# Learning the SarZ surface with a nanobody, mutation by mutation

SarZ is a transcriptional regulator that binds DNA through a helix-turn-helix domain. Here it is the target, and the binder is a nanobody, a single antibody domain that makes contact mostly through three loops called CDRs.

Target, HTH-type transcriptional regulator SarZ: MEFGELLKQFLIDLQSLFRTQTKNLNITLPQIILISSIPTDGIDMTSLSQRLGVDNSTLTRLIGVLIRNQIVIKNKNPLDGRSVIVTLTEYGEKLYSKIEVEIDQFGSDLYHKIPVEDQEEVKEILFNLHWTISKHRLNMNK

Starting nanobody: QVQLQESGGGLVQAGGSLRLSCAASGNSRALRLSGWYRQAPGKEREFVAAILYGDRTDYADSVKGRFTISRDNAKNTVYLQMNSLKPEDTAVYYCASYYFVYWGQGTQVTVSS

The predicted pose of the binder on its target:
Amino acid sequence: MEFGELLKQFLIDLQSLFRTQTKNLNITLPQIILISSIPTDGIDMTSLSQRLGVDNSTLTRLIGVLIRNQIVIKNKNPLDGRSVIVTLTEYGEKLYSKIEVEIDQFGSDLYHKIPVEDQEEVKEILFNLHWTISKHRLNMNK
Amino acid sequence: QVQLQESGGGLVQAGGSLRLSCAASGNSRALRLSGWYRQAPGKEREFVAAILYGDRTDYADSVKGRFTISRDNAKNTVYLQMNSLKPEDTAVYYCASYYFVYWGQGTQVTVSS
């Protein structure tokens, strides 16, 4: 079996399960990923774009929806007045917390379906794969 | 914008030691998953060391046992302790954020024989 095909299958399956798990939050998967990527101290648009691997115009549209829904606000970056900091509102912080609860529940439910004798090994393999992917992403940004 | 600032480079004799620092500013998540690369003249940039979630570490084979990476979360800073330095370690050393997928400006390390 080809490794790329396996990765594609994981992407499809995990997106489907995650959409089902978070359905009651009434926000889309791209919005969930975006909210999860905004730290308490805020983040500039360039760094957020680099984190998510999306172009600036796409990110601007996604953030615009979150602003209209009162989930985030834009402020001037105190470190660089030419850039913008995105921060979560109080409502945005509540959504962030609910998303974290759903991710923890999703992870726990899936993990406990793995045979007990395999759980630690599977987790280690996925950690090492995540590390391999992280190195690859950085090297592509040379 | 999030910034990474390397320091601690310089000239050192073979067998000596140096400690590199990488301080991040503008965001607390920048060094959650971070590391060091190096580039000698005419060569590709190569992996040196990284510090991962839970303070796990990874090293290139060429530096294992000689280099140690560590992190001080309170100072938002990552360190590379380089011992038993060799002329082959001469390079520009770059700090990197895997979390934000970008590089610092680099600091020169020169090891004379």
């Amino acid at each position: 079996m080809e490794f790329g095909e396996l990765l594609k299958q994981f992407l499809i399956d995990l997106q489907s399960l995650f959409r089902t798990q978070t359905k009651n939050l009434n926000i889309t998967l791209p919005q969930i990923i975006l909210i999860s990527s905004i730290p308490t101290d805020g983040i500039d648009m360039t760094s957020l774009s680099q984190r998510l691997g999306v172009d600036n115009s796409t990110l601007t549209r996604l953030i615009g929806v979150l602003i209209r829904n009162q989930i985030v606000i834009k402020n001037k970056n105190p470190l660089d007045g030419r850039s913008v900091i995105v921060t979560l509102t109080e409502y945005g912080e509540k959504l962030y917390s609910k998303i974290e609860v759903e991710i923890d529940q999703f992870g726990s439910d899936l993990y406990h379906k793995i045979p007990v004798e395999d759980q630690e090994e599977v987790k280690e393999i996925l950690f090492n794969l995540h590390w391999t992917i992280s190195k690859h992403r950085l090297n592509m940004n040379k | 914008q999030v910034q990474l600032q390397e320091s601690g480079g310089g000239l050192v004799q073979a067998g000596g030691s140096l400690r590199l620092s990488c301080a991040a500013s503008g965001n607390s998540r920048a060094l959650r998953l971070s590391g060091w690369y190096r580039q000698a003249p005419g060569k590709e940039r190569e992996f040196v060391a990284a510090i991962l979630y839970g303070d796990r570490t990874d090293y290139a084979d060429s530096v294992k046992g000689r280099f140690t990476i560590s992190r001080d979360n309170a100072k938002n800073t990552v360190y590379l302790q380089m011992n038993s330095l060799k002329p082959e370690d001469t390079a520009v050393y770059y700090c990197a954020s895997y979390y934000f997928v970008y590089w610092g400006q680099g600091t020169q390390v020169t090891v004379s024989s």

Residue numbers simply count along each chain as shown. Everything below, from the structures to the verdict on each mutant, is computed from predicted models of the interface; nothing has been measured in a lab.

In the starting model, the nanobody sits across two neighboring parts of SarZ. One is a helical stretch near the target's C-terminal end, where Trp131 and Leu138 form a greasy strip flanked by charged residues such as Glu124, Lys135 and Arg137. The other is a loop from Ile38 to Asp44, with Ser47 and Arg51 on the helix beside it.

The binder's CDR2 covers Phe127, His130 and Trp131. Its CDR3 runs along Trp131 and Leu138 and reaches Arg51, while CDR1 spans the loop and touches Trp131 through Leu33. Framework residues Tyr37, Phe47 and Trp103 add contacts at the greasy strip.

## 1. Leu33→Phe

Q: Leu33, in CDR1, packs on the target's Trp131. What does a larger, aromatic side chain do there?

A: The mutant is expected to be a stronger binder than the starting design, so Phe33 is carried forward. Leu33 touches only Trp131, whereas Phe33 packs on His130, Trp131 and Ser134. The likely reason is size: the bigger ring covers more of the helix.

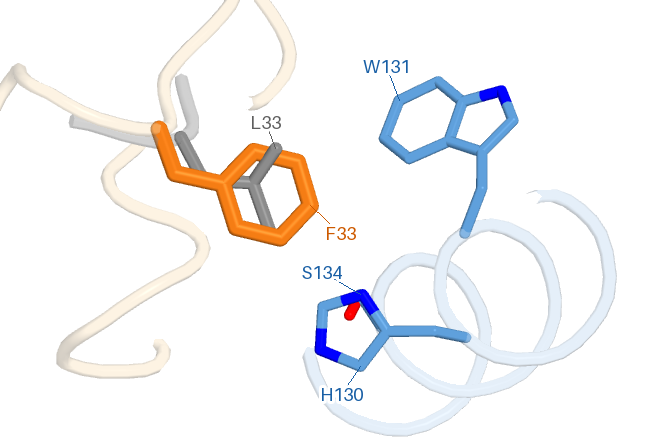
Leu33→Phe in close-up, with the old side chain gray, the new one orange and target residues His130, Trp131 and Ser134 blue. Throughout, dashed lines are the polar contacts of just the one model drawn; only those that persist from model to model count as bonds in the text.

## 2. Ala50→Phe

Q: Ala50, at the start of CDR2, also packs on Trp131. Can this small residue become a Phe as well?

A: This mutant scores far below the best design so far, and Ala50 stays. The prediction no longer settles on a reliable placement for the nanobody, so there are no new contacts to read. Bulk is the probable problem, since Phe is much larger than the Ala that already fits against Trp131.

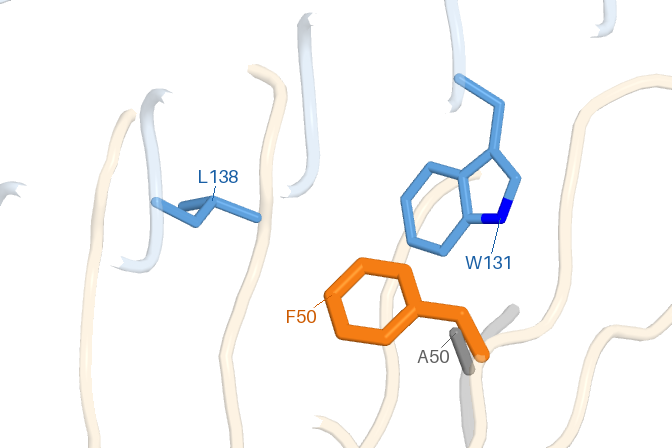
Ala50→Phe in close-up, with target residues Trp131 and Leu138.

## 3. Arg32→Asp / Tyr98→Phe

Q: One mutation reverses a charge in CDR1, at a residue with no steady contact. The other removes the hydroxyl from Tyr98 in CDR3, which packs on Trp131, Ser134, Lys135 and Leu138. How does the pair fare?

A: It is predicted to bind better than the best design so far, and both mutations are kept. Phe98 touches the same four target residues as Tyr98, and Asp32 still touches nothing steadily. Arg29 even loses its hydrogen bonds to Tyr96 and to the backbone of Ser36. The contacts therefore don't explain the gain, and the two mutations can't be separated here.

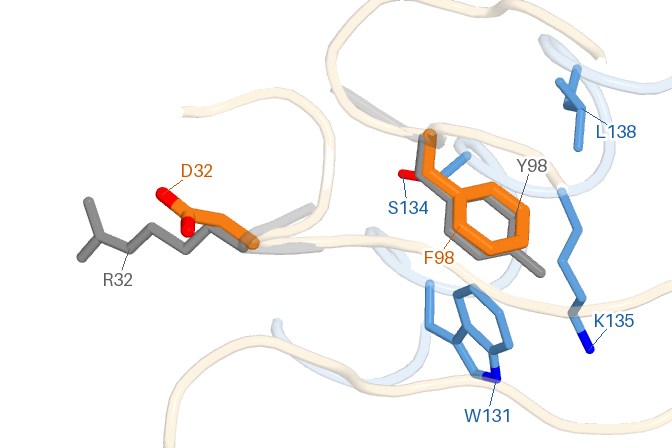
Tyr98→Phe and Arg32→Asp in close-up, with target residues Trp131, Ser134, Lys135 and Leu138.

## 4. Leu52→Ile / Phe98→Tyr

Q: Leu52 in CDR2 packs on Phe127 and Trp131. What happens when it becomes the similarly sized Ile while position 98 goes back to Tyr?

A: The double mutant is expected to be a weaker binder, so Leu52 and Phe98 remain. Ile52 still packs on Phe127 and Trp131, and Tyr98 keeps all four of its partners. With an unchanged contact list and two mutations at once, the cause stays open.

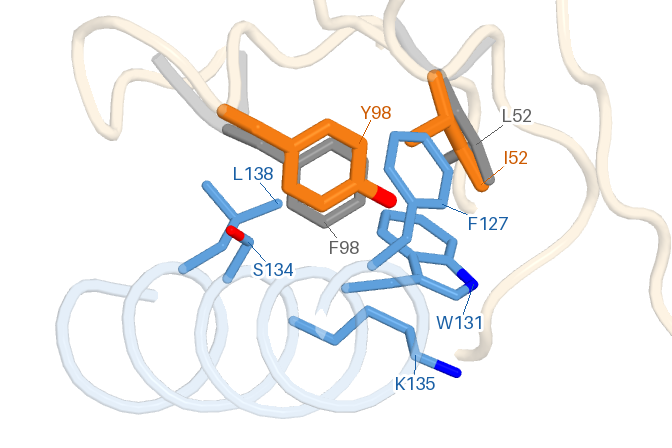
Phe98→Tyr and Leu52→Ile in close-up, with target residues Phe127, Trp131, Ser134, Lys135 and Leu138.

## 5. Ala96→Gly / Val101→Ile

Q: Two CDR3 residues change size slightly. Ala96 packs on Leu138, and Val101 packs on Arg137, Leu138 and Asn141 while its backbone hydrogen-bonds to Asn141. Does the interface absorb both changes?

A: No: the mutant scores far below the best design so far and is dropped. Gly96 has no side chain to rest on Leu138. Ile101 packs on Arg51 and Leu138 but gives up Arg137, Asn141 and the backbone hydrogen bond. Asp58 gains a salt bridge with Lys135, yet Ser28 loses its hydrogen bonds to Asp41. The losses may outweigh the gains, though the share of each mutation is unknown.

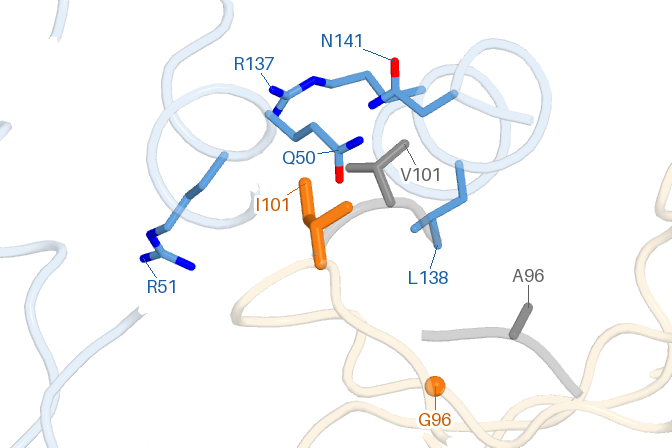
Val101→Ile and Ala96→Gly in close-up, with target residues Gln50, Arg51, Arg137, Leu138 and Asn141.

## 6. Gly54→Glu

Q: Gly54, in CDR2, has no steady contact with SarZ. Does a long, negatively charged side chain find something to do there?

A: The mutant scores level with the best design so far, which stays as it is. Glu54 only grazes Phe127, and Tyr53 next to it picks up some packing on the same residue. An acidic side chain has little to offer a greasy ring, which may be why nothing is gained.

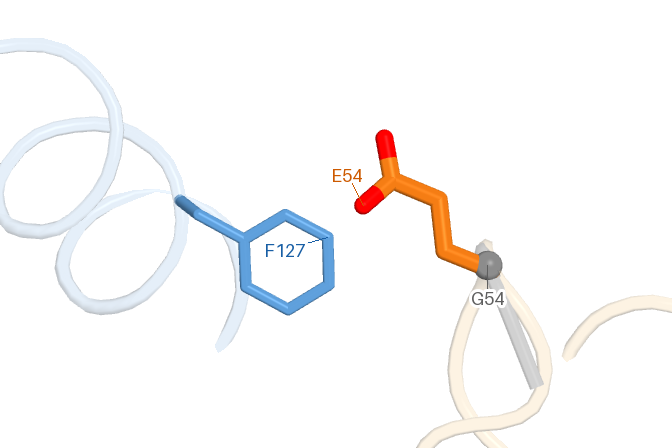
Gly54→Glu in close-up, with target residue Phe127.

## 7. Val101→Lys

Q: Position 101 comes up again, this time alone. What does a positive charge do beside the target's Arg137?

A: It is expected to make a weaker binder, and Val101 stays. Lys101 still packs on Arg137 and Asn141, but it loses Leu138 and the backbone hydrogen bond to Asn141. It also brings its positive charge close to that of Arg137, and this repulsion is a plausible part of the cost.

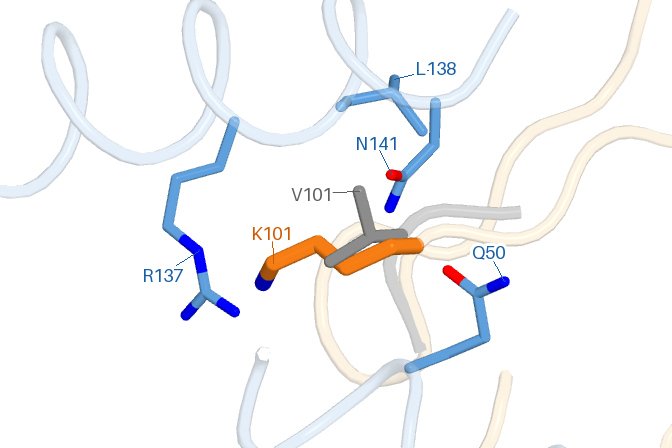
Val101→Lys in close-up, with target residues Gln50, Arg137, Leu138 and Asn141.

## 8. Tyr53→Lys

Q: Tyr53, in CDR2, packs on His130. Can a flexible, charged Lys take over from the aromatic ring?

A: This mutant scores below the best design so far, so Tyr53 is retained. Lys53 makes only slight contact with Phe127 and His130, and Phe33 loses its own packing on His130. The loss of an aromatic ring beside His130 probably matters here.

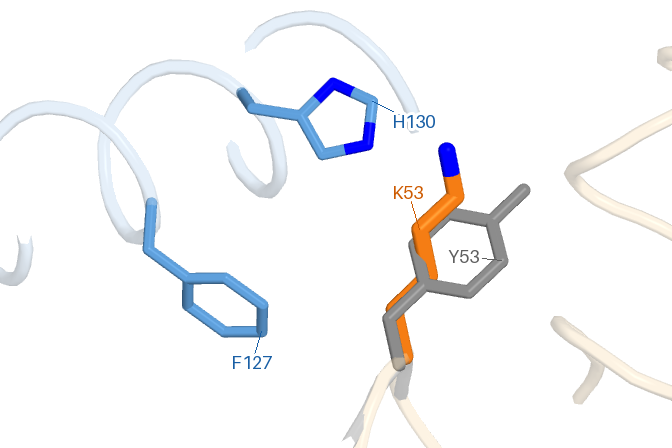
Tyr53→Lys in close-up, with target residues Phe127 and His130.

## 9. Asp58→Thr

Q: Asp58, at the end of CDR2, hydrogen-bonds to Trp131 and packs on it. Will a smaller, uncharged Thr do?

A: The predicted drop is large, and Asp58 stays. The model gives no dependable placement for the mutant, so its contacts can't be compared. What can be said is that Thr lacks the negative charge of Asp, which may suit a spot with Lys135 nearby.

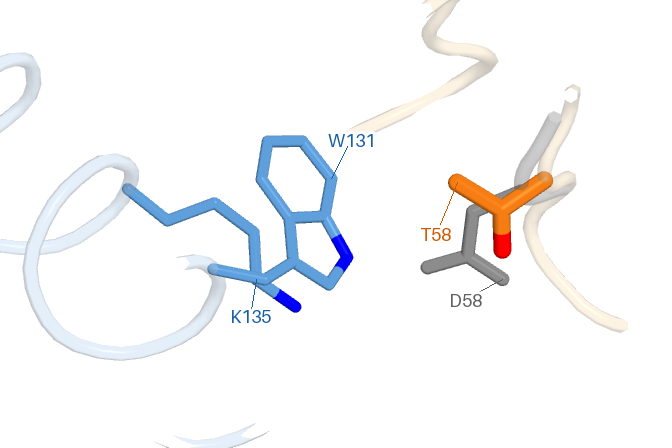
Asp58→Thr, with the mutant laid onto the earlier design's pose and target residues Trp131 and Lys135 shown.

## 10. Tyr53→Phe / Arg56→Ser / Asp58→Ser

Q: Three CDR2 residues change together. Tyr53 loses its hydroxyl, while Arg56, which forms a salt bridge with Glu124 and packs on Phe127, and Asp58 both become Ser. How much does the interface depend on them?

A: The triple mutant is expected to be a far weaker binder, and none of its mutations is kept. Phe53 still packs on His130. Ser56 has no charge to pair with Glu124 and only skims Phe127, while Ser58 loses the hydrogen bond to Trp131 and most of the packing. The lost polar and charged contacts are the likelier cause, but the three mutations aren't tested apart.

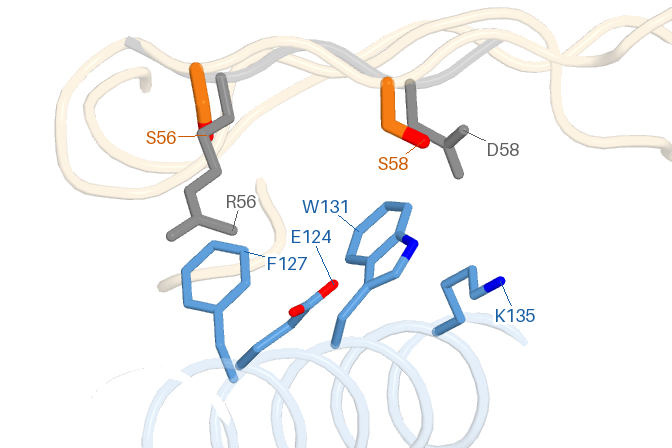
Asp58→Ser and Arg56→Ser in close-up, with target residues Glu124, Phe127, Trp131 and Lys135.

## 11. Tyr102→Arg

Q: Tyr102, late in CDR3, makes only slight contact with Leu138. Does an Arg find a better partner?

A: It finds a partner, but the mutant is predicted to match the best design so far, and Tyr102 remains. Arg102 hydrogen-bonds to Gln50 and gives up the light touch on Leu138. The new bond may simply offset what is lost.

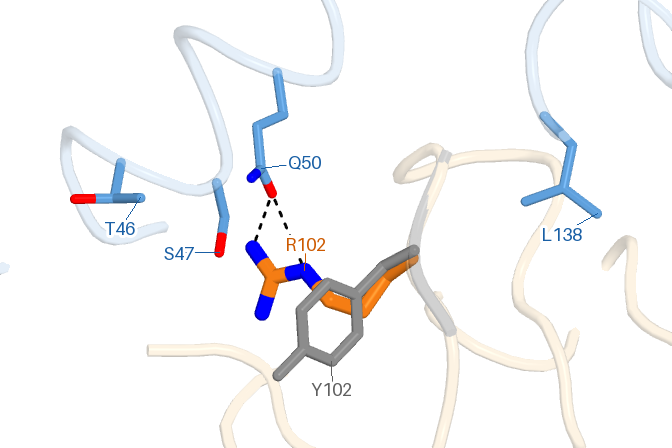
Tyr102→Arg in close-up, with target residues Thr46, Ser47, Gln50 and Leu138.

## 12. Ala96→Met / Tyr99→Gln

Q: Ala96 now grows instead of shrinking. Meanwhile Tyr99, which packs on Arg51 and hydrogen-bonds to it through its backbone, becomes Gln. Does CDR3 hold its place?

A: It doesn't, and the mutant scores far below the best design so far. The whole nanobody shifts on the target. Met96 still packs on Leu138 and Gln99 keeps the backbone hydrogen bond, but the packing on Arg51 is gone. CDR1 also loses hydrogen bonds to Asp41 and to the backbone of Gly42. Losing the aromatic ring at 99 may contribute, as may the extra bulk at 96.

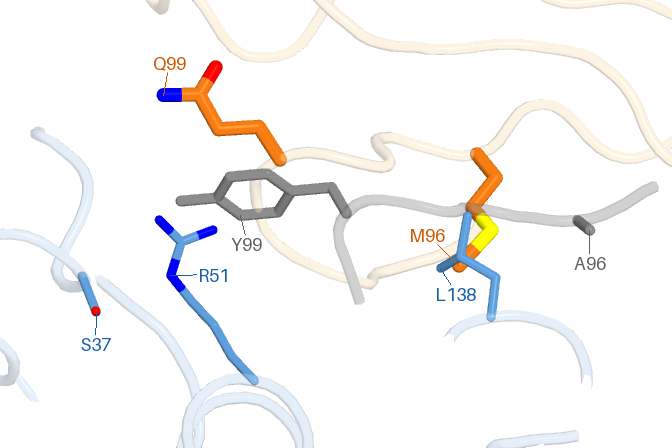
Tyr99→Gln and Ala96→Met in close-up, with target residues Ser37, Arg51 and Leu138.

## 13. Ser28→Thr / Arg29→Lys

Q: Two CDR1 residues facing the target's loop are swapped for close relatives. Ser28 hydrogen-bonds to Asp41, and Arg29 lightly touches Pro39. Is there anything to gain?

A: The prediction shows no real change, so Ser28 and Arg29 stay. Thr28 keeps the hydrogen bonds to Asp41 and adds packing on it, while Lys29 packs more firmly on Pro39. Both swaps preserve the chemistry, which fits the flat result.

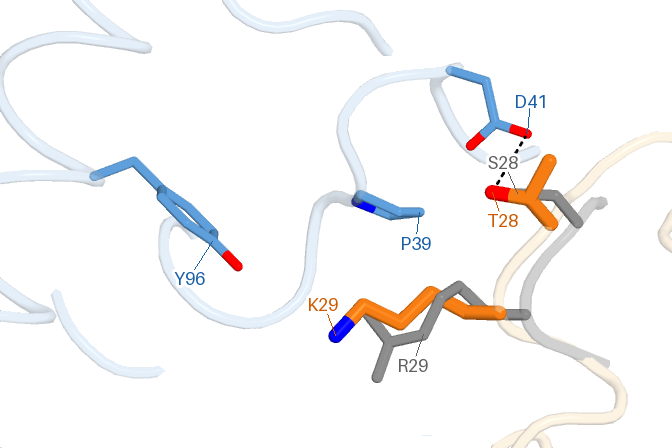
Ser28→Thr and Arg29→Lys in close-up, with target residues Pro39, Asp41 and Tyr96.

## 14. Leu31→Ile / Phe33→Pro / Phe98→Tyr

Q: Leu31 has no steady contact, but Phe33 and Phe98 both sit on the Trp131 helix. What follows when all three change?

A: The triple mutant is expected to be a weaker binder and is set aside. Pro33 loses all the packing on His130, Trp131 and Ser134, while Tyr98 keeps its contacts and Ile31 makes none. The backbone hydrogen bonds from Ser28 to Asp41 and from Tyr99 to Arg51 also go. The missing ring at 33 is the clearest local loss, though it can't be given sole blame.

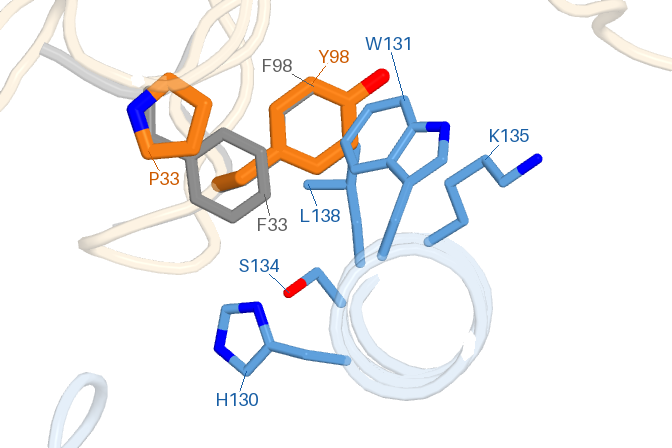
Phe98→Tyr and Phe33→Pro in close-up, with target residues His130, Trp131, Ser134, Lys135 and Leu138.

## 15. Phe98→Leu

Q: Phe98 now changes alone. Is a greasy side chain enough at this position, or does it need to be aromatic?

A: The mutant scores far below the best design so far, and Phe98 stays. Leu98 still packs on Trp131, Ser134, Lys135 and Leu138, so the contact list alone doesn't account for the drop. Leu has no aromatic ring to set against Trp131, and that is a reasonable suspect.

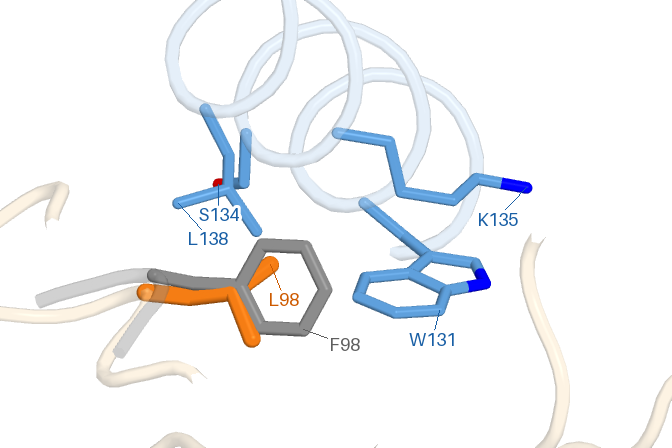
Phe98→Leu in close-up, with target residues Trp131, Ser134, Lys135 and Leu138.

## 16. Ser28→Gly / Asp32→Lys / Phe100→Tyr

Q: This mutant strips the side chain from Ser28, reverses the charge at 32 and adds a hydroxyl to Phe100, a CDR3 residue packing on Ile43 and Ser47. Where does that leave the binder?

A: It is predicted to be a stronger binder than the best design so far, and all three mutations are carried forward. Gly28 loses the hydrogen bonds to Asp41, and Lys32 touches nothing steadily. Tyr100 keeps Ile43 and Ser47 and adds Arg51. Elsewhere, Arg29 hydrogen-bonds to the backbone of Ser36, the backbone of Gln1 bonds to Asp44, and Asn27 trades its hydrogen bond to Gly42 for packing on Pro39. The wider reach of Tyr100 may help, but the credit belongs to the trio.

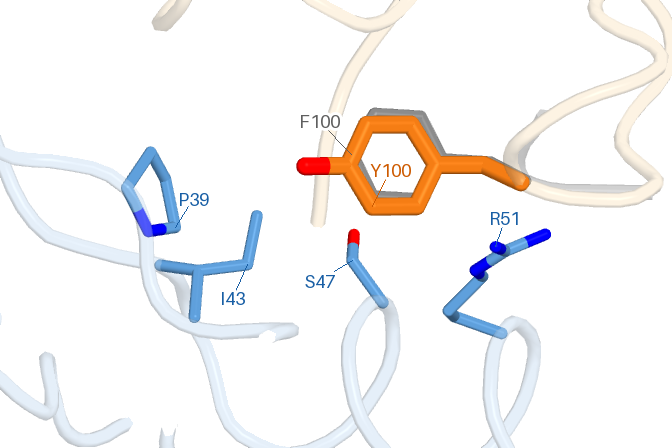
Phe100→Tyr in close-up, with target residues Pro39, Ile43, Ser47 and Arg51.

## 17. Phe98→Tyr / Tyr100→Phe

Q: The two CDR3 rings trade identities, so the hydroxyl moves from position 100 to position 98. Does it matter which ring carries it?

A: Apparently so, because the mutant scores far below the best design so far. Tyr98 keeps its four partners, but Phe100 loses Arg51. Asn27 no longer packs on Pro39, and Arg29 loses its hydrogen bond to the backbone of Ser36. The polar hydroxyl may be better placed at 100 than at 98, although the pair doesn't show which change costs more.

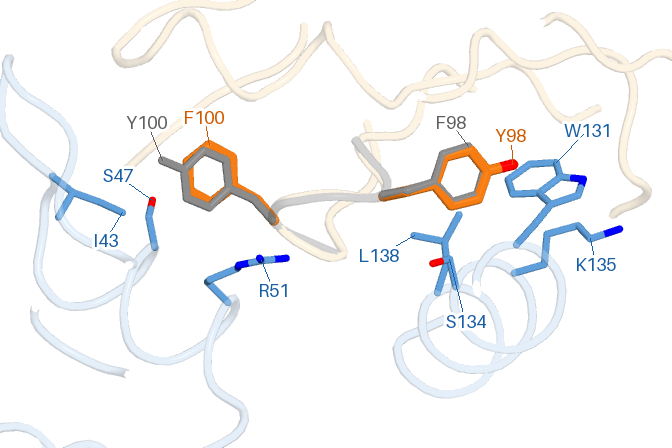
Phe98→Tyr and Tyr100→Phe in close-up, with target residues Ile43, Ser47, Arg51, Trp131, Ser134, Lys135 and Leu138.

## 18. Phe98→Tyr / Tyr99→Phe / Tyr100→Phe

Q: The same exchange is made with Tyr99 also losing its hydroxyl. Does a Phe at 99 alter the picture?

A: The triple mutant is still expected to be a far weaker binder, and the best design so far stands. Phe99 packs on Arg51 just as Tyr99 does, and Tyr98 keeps its contacts. Phe100 holds on only to Ile43, losing both Ser47 and Arg51. That shrinking contact is a likely contributor, with the effect of position 99 alone unknown.

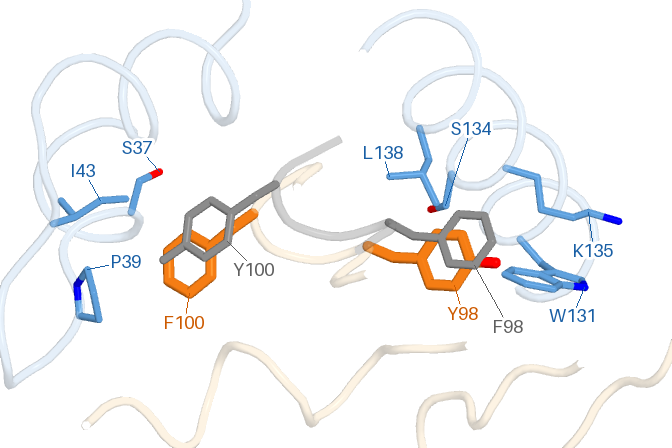
Phe98→Tyr and Tyr100→Phe in close-up, with target residues Ser37, Pro39, Ile43, Trp131, Ser134, Lys135 and Leu138.

## The best design overall

The mutant from the sixteenth trial is the best overall, and is predicted to be a far stronger binder than the starting nanobody. It differs from the start by Ser28→Gly, Arg32→Lys, Leu33→Phe, Tyr98→Phe and Phe100→Tyr.

Final nanobody: QVQLQESGGGLVQAGGSLRLSCAASGNGRALKFSGWYRQAPGKEREFVAAILYGDRTDYADSVKGRFTISRDNAKNTVYLQMNSLKPEDTAVYYCASFYYVYWGQGTQVTVSS

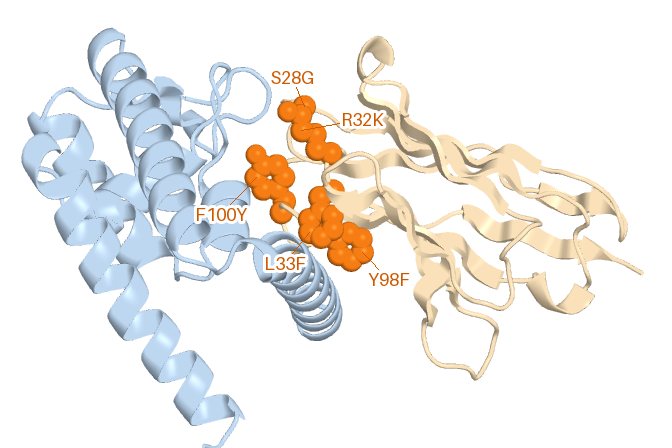
The whole final complex, with SarZ pale blue, the nanobody pale orange and the side chains that differ from the start shown as orange spheres.

## What SarZ wants from this binder

The predictions favor aromatic side chains against the helix around Trp131. Phe33 is the clearest case, improving on Leu by itself. At 98, Phe is favored: Leu alone does far worse, and every mutant that returns to Tyr scores lower, though always alongside other mutations. Tyr53 should not become Lys, while Phe there is untested on its own.

Small and polar positions matter too. Ala50 should stay small. Asp58 looks essential, since Thr alone is badly tolerated. Arg56 pairs with Glu124 and is worth keeping, although its removal is tested only in a group. Ala96 fares badly in both directions, toward Gly and toward Met, but each time with a partner mutation.

Near Arg51 and the loop, Tyr100 is favored over Phe, again only in combinations. Tyr99 is best left alone, with the same caution. Val101 suits its place beside Arg137, where an added positive charge is predicted to hurt.

Other positions are more forgiving. Gly54→Glu and Tyr102→Arg change little, as does the conservative pair at 28 and 29. Position 32 makes no steady contact with any residue tried, so its part in the gains remains unexplained. The things to avoid are bulk at 50, loss of the acid at 58, loss of the aromatic ring at 98, and positive charge at 53 or 101.